Biochemist: This site on the bacteriophage Gp15 protein mixes acidic side chains with aliphatic and aromatic ones. How does a minibinder cover the greasy parts without stripping water from carboxylates and leaving them unpaired?

The target sequence is: MEYGLPTKMEIGGAVYDIRTDFRVALDIHAALNDMDLEPDVRAYEVLHIFYPEADAIPEEYQQEAVDKCLEFLQGGRMQPASGQKEPRLVDWEQDYPLIVGPVNRVMGQEVRALEYLHWWTFLNAYYEIGDCFFAQIVSLRDKLSKEKQLDKTDREFYRKNRTLVDIKQAVSHEEQETLNAWLHPMKGGTDDAEC

The 86-residue starting binder is: SNDEELKTPEGQAKIRRTLKMLLKKFLELEEEWAKTSDPERRREIREIVLRIKAIVEEFKKYATGVNIYLVPYILKKLNKALKKMQ

The predicted pose of the binder on its target:
């Protein structure tokens, strides 16, 4: 197990540089969630955003490279293969203006002024933000996704903040499953028939 | 002035929408080029694809964030198609 912050990635036995600044990770999330683009275009963007040397990664290892990028985005945690039961409560692109303030509080500084901040450092601070206005947004989204009974205070909050609570660009379940299938082939092994 | 407007978040969103529309238009033209046998139409399609390339190359100068990588993807596709369309 590595105890440090990753700055390189092993793909197919070769080591590649990776871009680890939190702003890069936000751009990768934006590319993944762009519903107007086909999965191959999104995969191309993700690879080139994350790996400066993306063009040097052999085609047979590009799936591994995307998988490791997704693992990096999650702080090194593997998502369950059947994670489709979890509602989407956070959209990094939409929510960023509400997230950065609480993160600054945890970090004790303005992170946007830093020349560099590793994504995992940003993400760990994000997990520690606690109670704040953004946490109320997420809490309300969770209630809406699970049950429709809001008390009077929650209904007033939703009415006043509807544009912040409603996620403007939700990725559909079909699109999410297509992206997962592209990233994790069902039958295993390489697809030599297409080569 | 216009250059500075394009570098704002709103300008980048406009660039991205335009790039996506151009990519879609190009893919439709590439499909039409493959299906038609009319030499005049094939020449017209090639001229339109060259104009799309010029527009995408102009946006390359202003692209930031995610747009930095969409531009080379589109240019790679355009160049490959233009070699076939000679």
């Amino acid at each position: 197990m590595e105890y440090g912050l990753p700055t390189k990635m092993e793909i197919g036995g070769a080591v590649y540089d990776i871009r680890t600044d939190f702003r890069v990770a936000l751009d990768i999330h934006a590319a993944l969630n762009d519903m107007d683009l086909e999965p191959d275009v999104r995969a191309y963007e993700v690879l080139h955003i994350f790996y400066p040397e993306a063009d040097a990664i052999p085609e047979e290892y590009q799936q591994e490279a995307v998988d490791k990028c997704l693992e990096f985005l999650q702080g090194g945690r593997m998502q369950p293969a059947s994670g489709q039961k979890e509602p989407r409560l956070v959209d990094w692109e939409q929510d960023y203006p509400l997230i950065v303030g609480p993160v600054n509080r945890v970090m004790g500084q303005e992170v946007r002024a830093l020349e560099y901040l590793h994504w995992w450092t940003f993400l760990n601070a994000y997990y520690e933000i606690g109670d704040c206005f953004f946490a109320q947004i997420v809490s309300l989204r969770d209630k809406l996704s699970k049950e429709k009974q809001l008390d009077k205070t929650d209904r007033e909050f939703y009415r006043k903040n509807r544009t912040l609570v409603d996620i403007k660009q939700a990725v559909s379940h079909e699109e999410q499953e297509t992206l997962n299938a592209w990233l994790h082939p069902m039958k295993g092994g390489t697809d030599d028939a297409e080569c | 002035s216009n250059d500075e407007e394009l570098k704002t978040p709103e300008g980048q969103a406009k660039i991205r929408r335009t790039l996506k529309m151009l990519l879609k238009k190009f893919l439709e033209l590439e499909e039409e080029w493959a299906k038609t046998s009319d030499p005049e139409r094939r020449r017209e399609i090639r001229e339109i694809v060259l104009r799309i390339k010029a527009i995408v190359e102009e946006f390359k100068k202003y692209a930031t964030g995610v747009n930095i990588y969409l531009v080379p993807y589109i240019l790679k596709k355009l160049n490959k198609a233009l070699k076939k369309m000679q």

Structural biologist: We can follow that through rounds of substitutions in the binder, each made on the best design so far and compared with it. All structures and binding effects here are computed, not measured.

Biochemist: Round 1 changes L to A at position 23, G to T at 65 and Y to W at 73. What happens?

Structural biologist: Binder Y73 hydrogen-bonds to target D40 and lies against V41 and Y44, while L23 and G65 graze target V41 and D27, respectively. Predicted affinity falls sharply. No reliable bound arrangement emerges, so blame is hard to assign, though tryptophan lacks the hydroxyl that probably serves D40. The set is dropped.

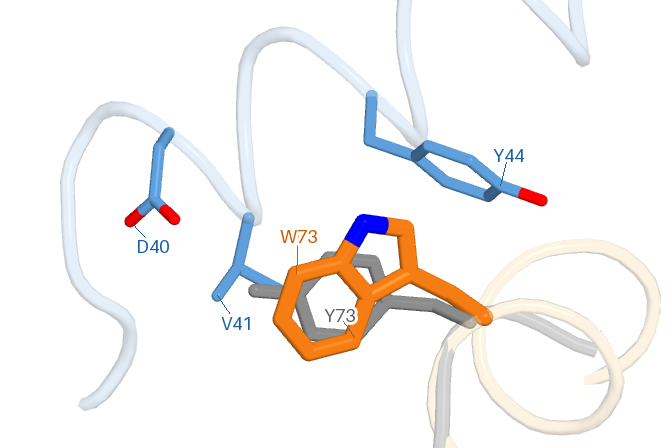
Y to W at position 73, overlaid on the earlier pose by target D40, V41 and Y44, with the old side chain gray, the new orange and target residues blue. Dashes in these pictures mark polar contacts in a single prediction; the text counts only contacts that most of the models share.

Biochemist: Round 2 has R to W at position 16, V to Y at 66 and Y to H at 69.

Structural biologist: R16 forms salt bridges with target D34 and E45, and V66 rests on target D27. Y69 hydrogen-bonds to target R19 and contacts H48 and I49. The combination is computed to be strongly unfavorable and is discarded. The binder's placement becomes uncertain; lost charge pairing and crowding could both contribute.

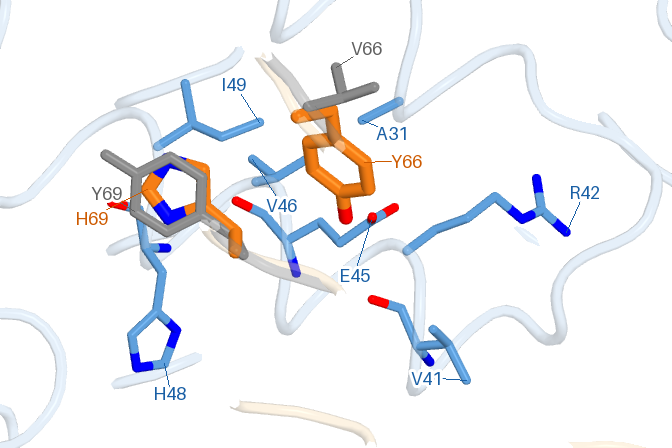
V to Y at position 66 and Y to H at 69, overlaid on the earlier pose near target E45, H48 and I49.

Biochemist: What about round 3, T to I at position 18 and V to P at 66?

Structural biologist: T18 has no stable partner, and V66 meets target D27. Predicted affinity is essentially unchanged, so the starting design stays. I18 brushes target L179, P66 touches target D27 and I49, and binder M21 and I48 gain contacts, all without evident benefit.

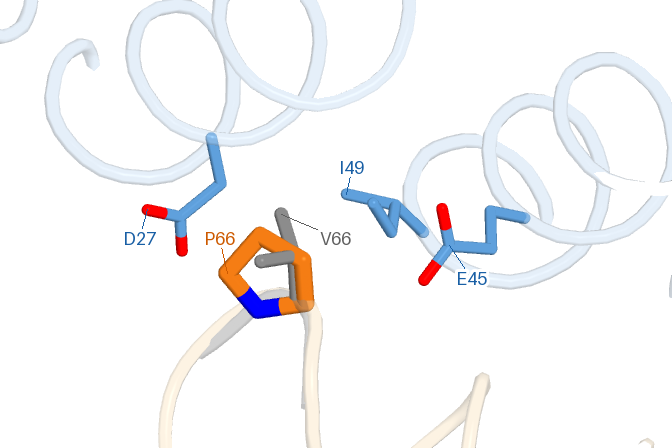
V to P at position 66, with target D27, E45 and I49.

Biochemist: Round 4 pairs L to F at position 70 with Y to W at 73.

Structural biologist: L70 leans on target E45, and Y73 engages target D40, V41 and Y44. Predicted affinity falls steeply, with no dependable pose, and both are dropped. Larger rings may not fit here. Tryptophan at 73 is shared with round 1, which makes it suspect without isolating it.

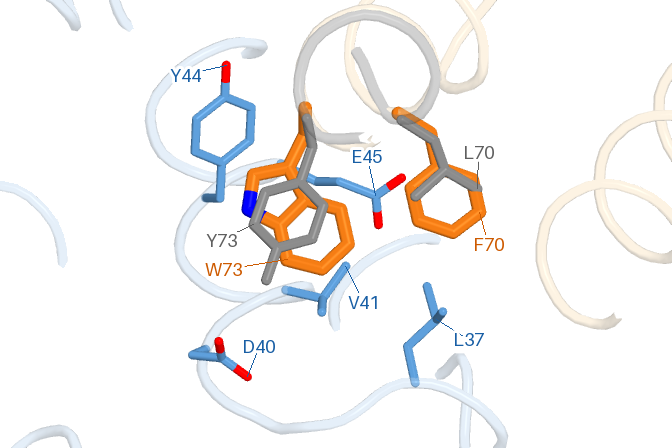
L to F at position 70 and Y to W at 73, overlaid on the earlier pose near target D40, V41, Y44 and E45.

Biochemist: Round 5 brings A to K at position 13 and L to A at 78.

Structural biologist: Neither old residue consistently touches the target. The pair is computed to be favorable and is carried forward. The new residues make no steady contact either, but binder M21 now settles against target E175, and L23 against target V41. Extra positive charge may suit this acidic surface, although the contacts offer no direct explanation.

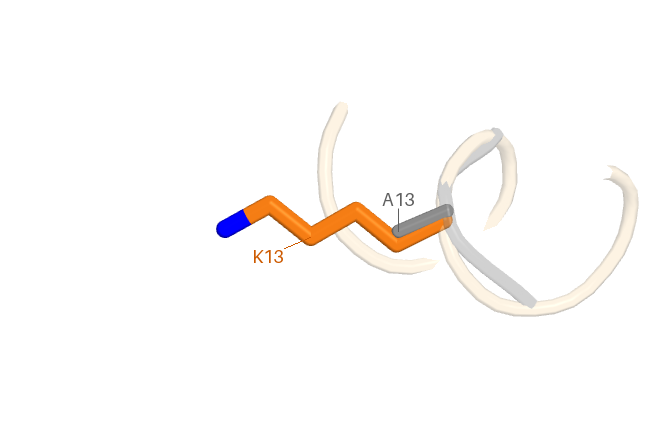
A to K at position 13, with no target residue near enough to draw.

Biochemist: And round 6, M to L at position 21 with K to P at 76?

Structural biologist: M21 nestles among target V171, E175, Q176 and L179, while K76 skims target Y44 and D55. Predicted affinity falls, so neither is kept. L21 retains the same partners, P76 has none, and binder I48 gains target L183. Proline, lacking a backbone NH, may disturb helix 4.

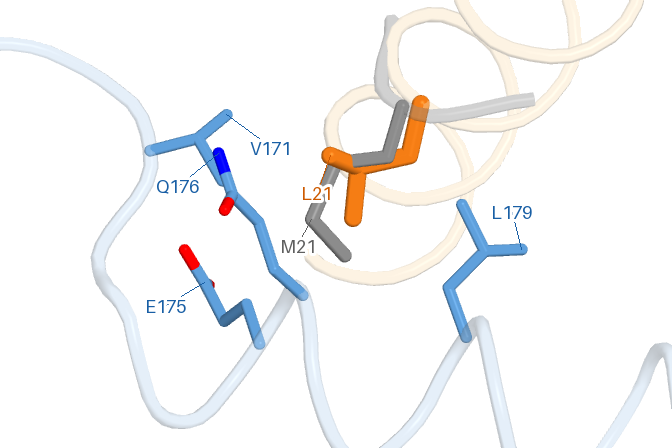
M to L at position 21, with target V171, E175, Q176 and L179.

Biochemist: Round 7 combines T to I at position 18 with P to Q at 72.

Structural biologist: In the best design so far, T18 lies against target W182 and P72 grazes target Y44. Predicted affinity rises, and both substitutions stay. I18 keeps W182, Q72 lightly touches target Y44 and H48, and packing against target E45 passes from binder L70 to Y69. Isoleucine may suit the indole better, but it brought no net gain in round 3, so removing a proline from helix 4 may also matter.

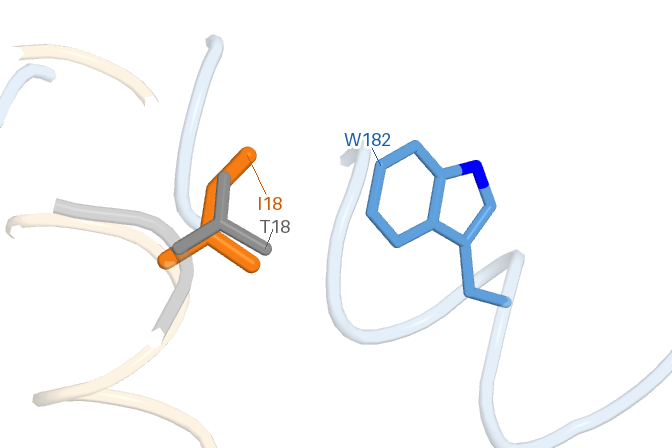
T to I at position 18, with target W182.

Biochemist: Round 8 tries L to F at position 70 and Q to E at 72.

Structural biologist: Both have only glancing contacts, L70 with target V41 and E45, and Q72 with target Y44 and H48. This is computed to be highly unfavorable and is set aside. F70 presses on V41, while E72 has no lasting partner. The ring may be awkward, as round 4 also allows, or the acidic target may repel the new carboxylate.

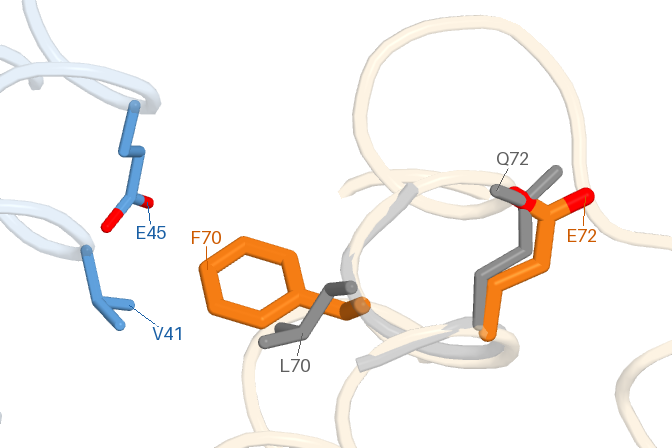
L to F at position 70 and Q to E at 72, with target V41 and E45.

Biochemist: How does round 9 fare, with R to E at position 16 and L to G at 23?

Structural biologist: R16 pairs with target D34 and E45, and L23 covers target V41. Predicted affinity falls drastically, and the pair is rejected. There is no trustworthy pose to inspect, but glutamate would face two acids, while glycine removes a hydrophobic side chain and could loosen helix 2.

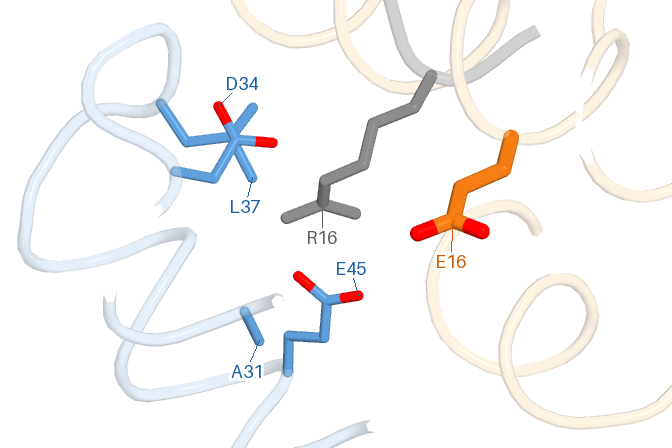
R to E at position 16, with target A31, D34, L37 and E45.

Biochemist: Round 10 is K to R at position 25 and E to V at 44.

Structural biologist: K25 lies along target L183; binder E44 has no regular partner. The change is computed to be about neutral and is not adopted. Neither new residue holds a contact, and binder I18 and F59 lose their packing with target W182. The contacts do not explain why this costs so little.

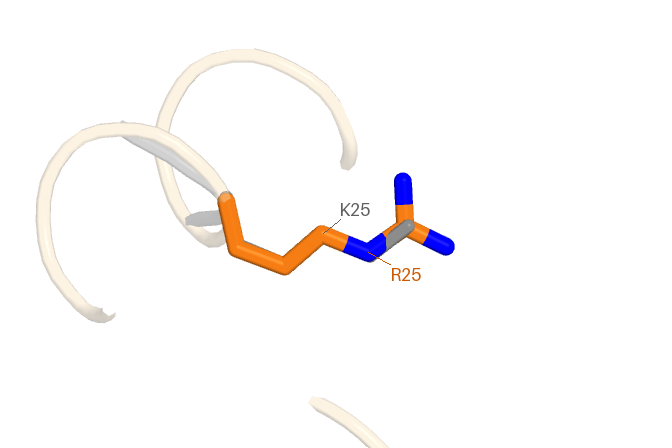
K to R at position 25, with no target residue near enough to draw.

Biochemist: Round 11 changes R to Y at position 16 and R to H at 41.

Structural biologist: R16 bridges target D34 and E45, whereas binder R41, in helix 3, makes no persistent contact. Predicted affinity falls a long way, and neither is retained. No convincing complex forms in the prediction. Both substitutions remove positive charge, and I suspect the lost salt bridges most.

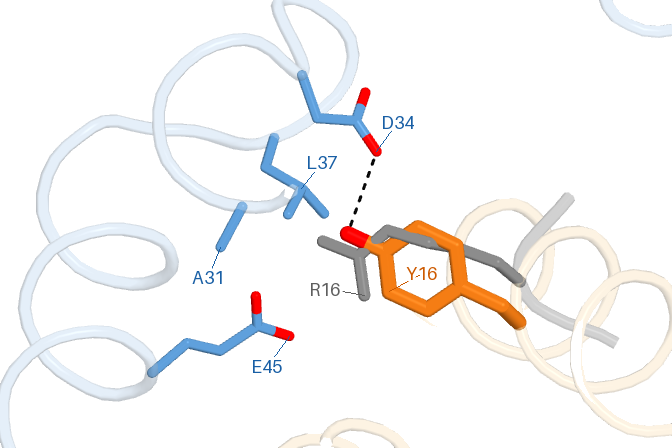
R to Y at position 16, with target A31, D34, L37 and E45.

Biochemist: What of round 12, K to Q at position 20 and E to V at 44?

Structural biologist: K20 makes salt bridges to target D34 and D36 and rests on L37; E44 is still unengaged. The pair is computed to be very unfavorable and is dropped. Q20 hydrogen-bonds to D34 and keeps L37, which binder L70 now also reaches, while V44 finds no partner. A neutral amide probably cannot replace a charge shared between two acids.

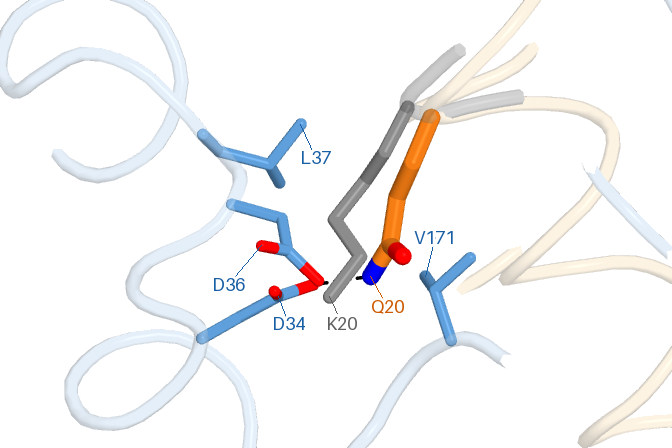
K to Q at position 20, with target D34, D36, L37 and V171.

Biochemist: Round 13 has K to H at position 20 and I to V at 52.

Structural biologist: K20 has those same partners, and I52 touches target L183. Predicted affinity falls, leaving the best design so far in place. H20 hydrogen-bonds to target D34 and, along with binder L70, contacts target L37; the shorter V52 loses L183. Histidine is mostly neutral, so missing salt bridges are again a plausible cause.

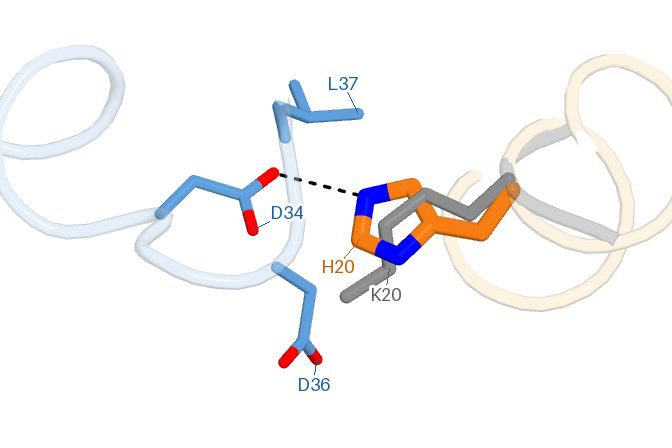
K to H at position 20, with target D34, D36 and L37.

Biochemist: Round 14 makes R to H at position 16 and E to F at 44.

Structural biologist: R16 spans target D34 and E45, and binder E44 has no stable contact. Predicted affinity falls heavily, so both are discarded. H16 manages just a hydrogen bond to D34, F44 stays unengaged, and binder V66 loses target I49. Arginine's reach and charge seem important, consistent with every replacement there, though none is made alone.

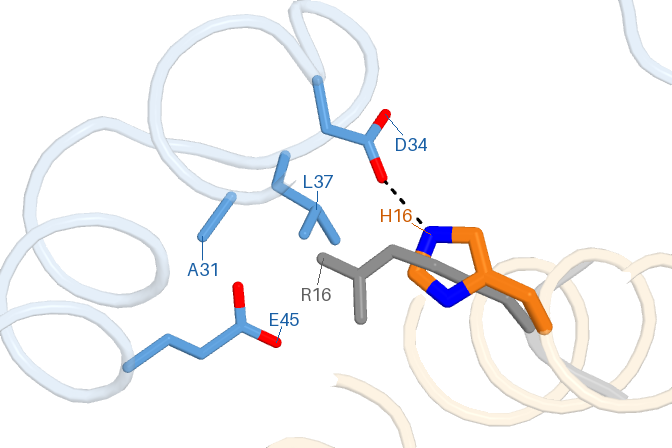
R to H at position 16, with target A31, D34, L37 and E45.

Biochemist: Round 15 changes L to R at position 22, V to P at 66 and K to R at 77.

Structural biologist: L22 sits against target L179 and L183, V66 against target D27 and I49, and K77 has no steady partner. The set is computed to be favorable and is carried forward. The binder shifts, with R22 lying against target C195 and hydrogen-bonding to its backbone. P66 keeps valine's partners and R77 remains free. Binder R17 and M21 release target E175, and M21 also leaves target L179. The new hold on the target's tail may outweigh those losses, but no single substitution can be credited.

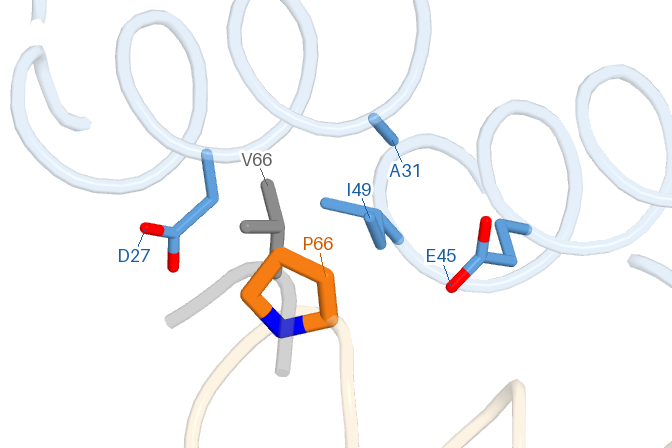
V to P at position 66, with target D27, A31, E45 and I49.

Biochemist: Round 16 pairs K to R at position 14 with L to E at 23.

Structural biologist: K14 rests on target W182 and L23 on target V41. Predicted affinity falls sharply, and neither is kept. The pose moves: R14 meets target L179 instead, E23 only grazes V41, and binder Y69 loses target E45. A carboxylate probably suits that hydrophobic contact poorly, though leaving W182 may contribute.

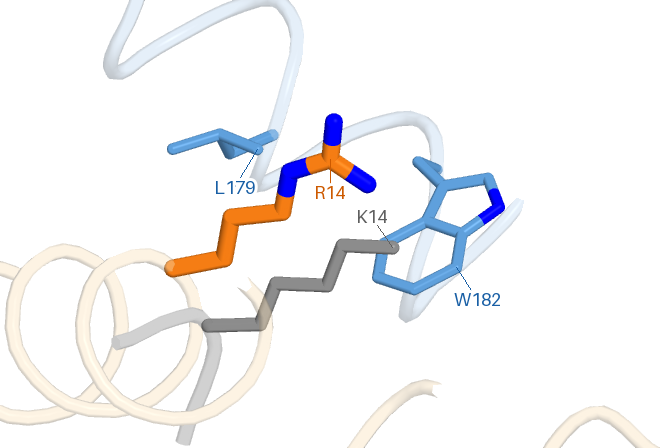
K to R at position 14, with target L179 and W182.

Biochemist: Which design comes out best overall?

Structural biologist: The one from round 15, with predicted affinity far above the start. It carries K13, I18, R22, P66, Q72, R77 and A78, and its modelled interface is confident.

Its sequence is: SNDEELKTPEGQKKIRRILKMRLKKFLELEEEWAKTSDPERRREIREIVLRIKAIVEEFKKYATGPNIYLVQYILKRANKALKKMQ

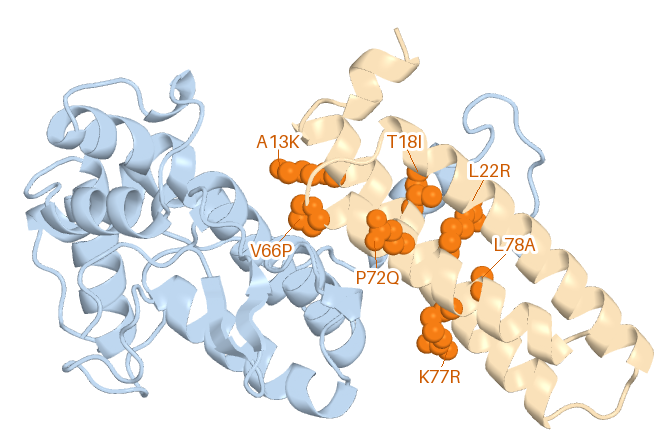
The whole final complex, target pale blue and binder pale orange, with side chains that differ from the start as orange spheres.

Biochemist: So what does this target want from a binder?

Structural biologist: The predictions favor long, positive side chains on helix 2: R16 for target D34 and E45, and K20 for target D34 and D36. Around them they favor nonpolar packing, with L23 on target V41, I18 on target L183 and the chain of K14 on target W182.

On helix 4, they favor tyrosines: Y69 against target E45, H48 and I49, and Y73 against target V41 and Y44 with a hydrogen bond to D40. Position 66 accepts compact valine or proline. At the target's tail, the best model has binder R22 bonding to the backbone of C195 and binder R51 pairing with D192.

Since the substitutions come in groups, the warnings are inferences. The predictions argue against losing positive charge at binder positions 16 or 20, shrinking or acidifying 23, placing bulkier rings at 70 or 73, and introducing glutamate at 72 or proline at 76.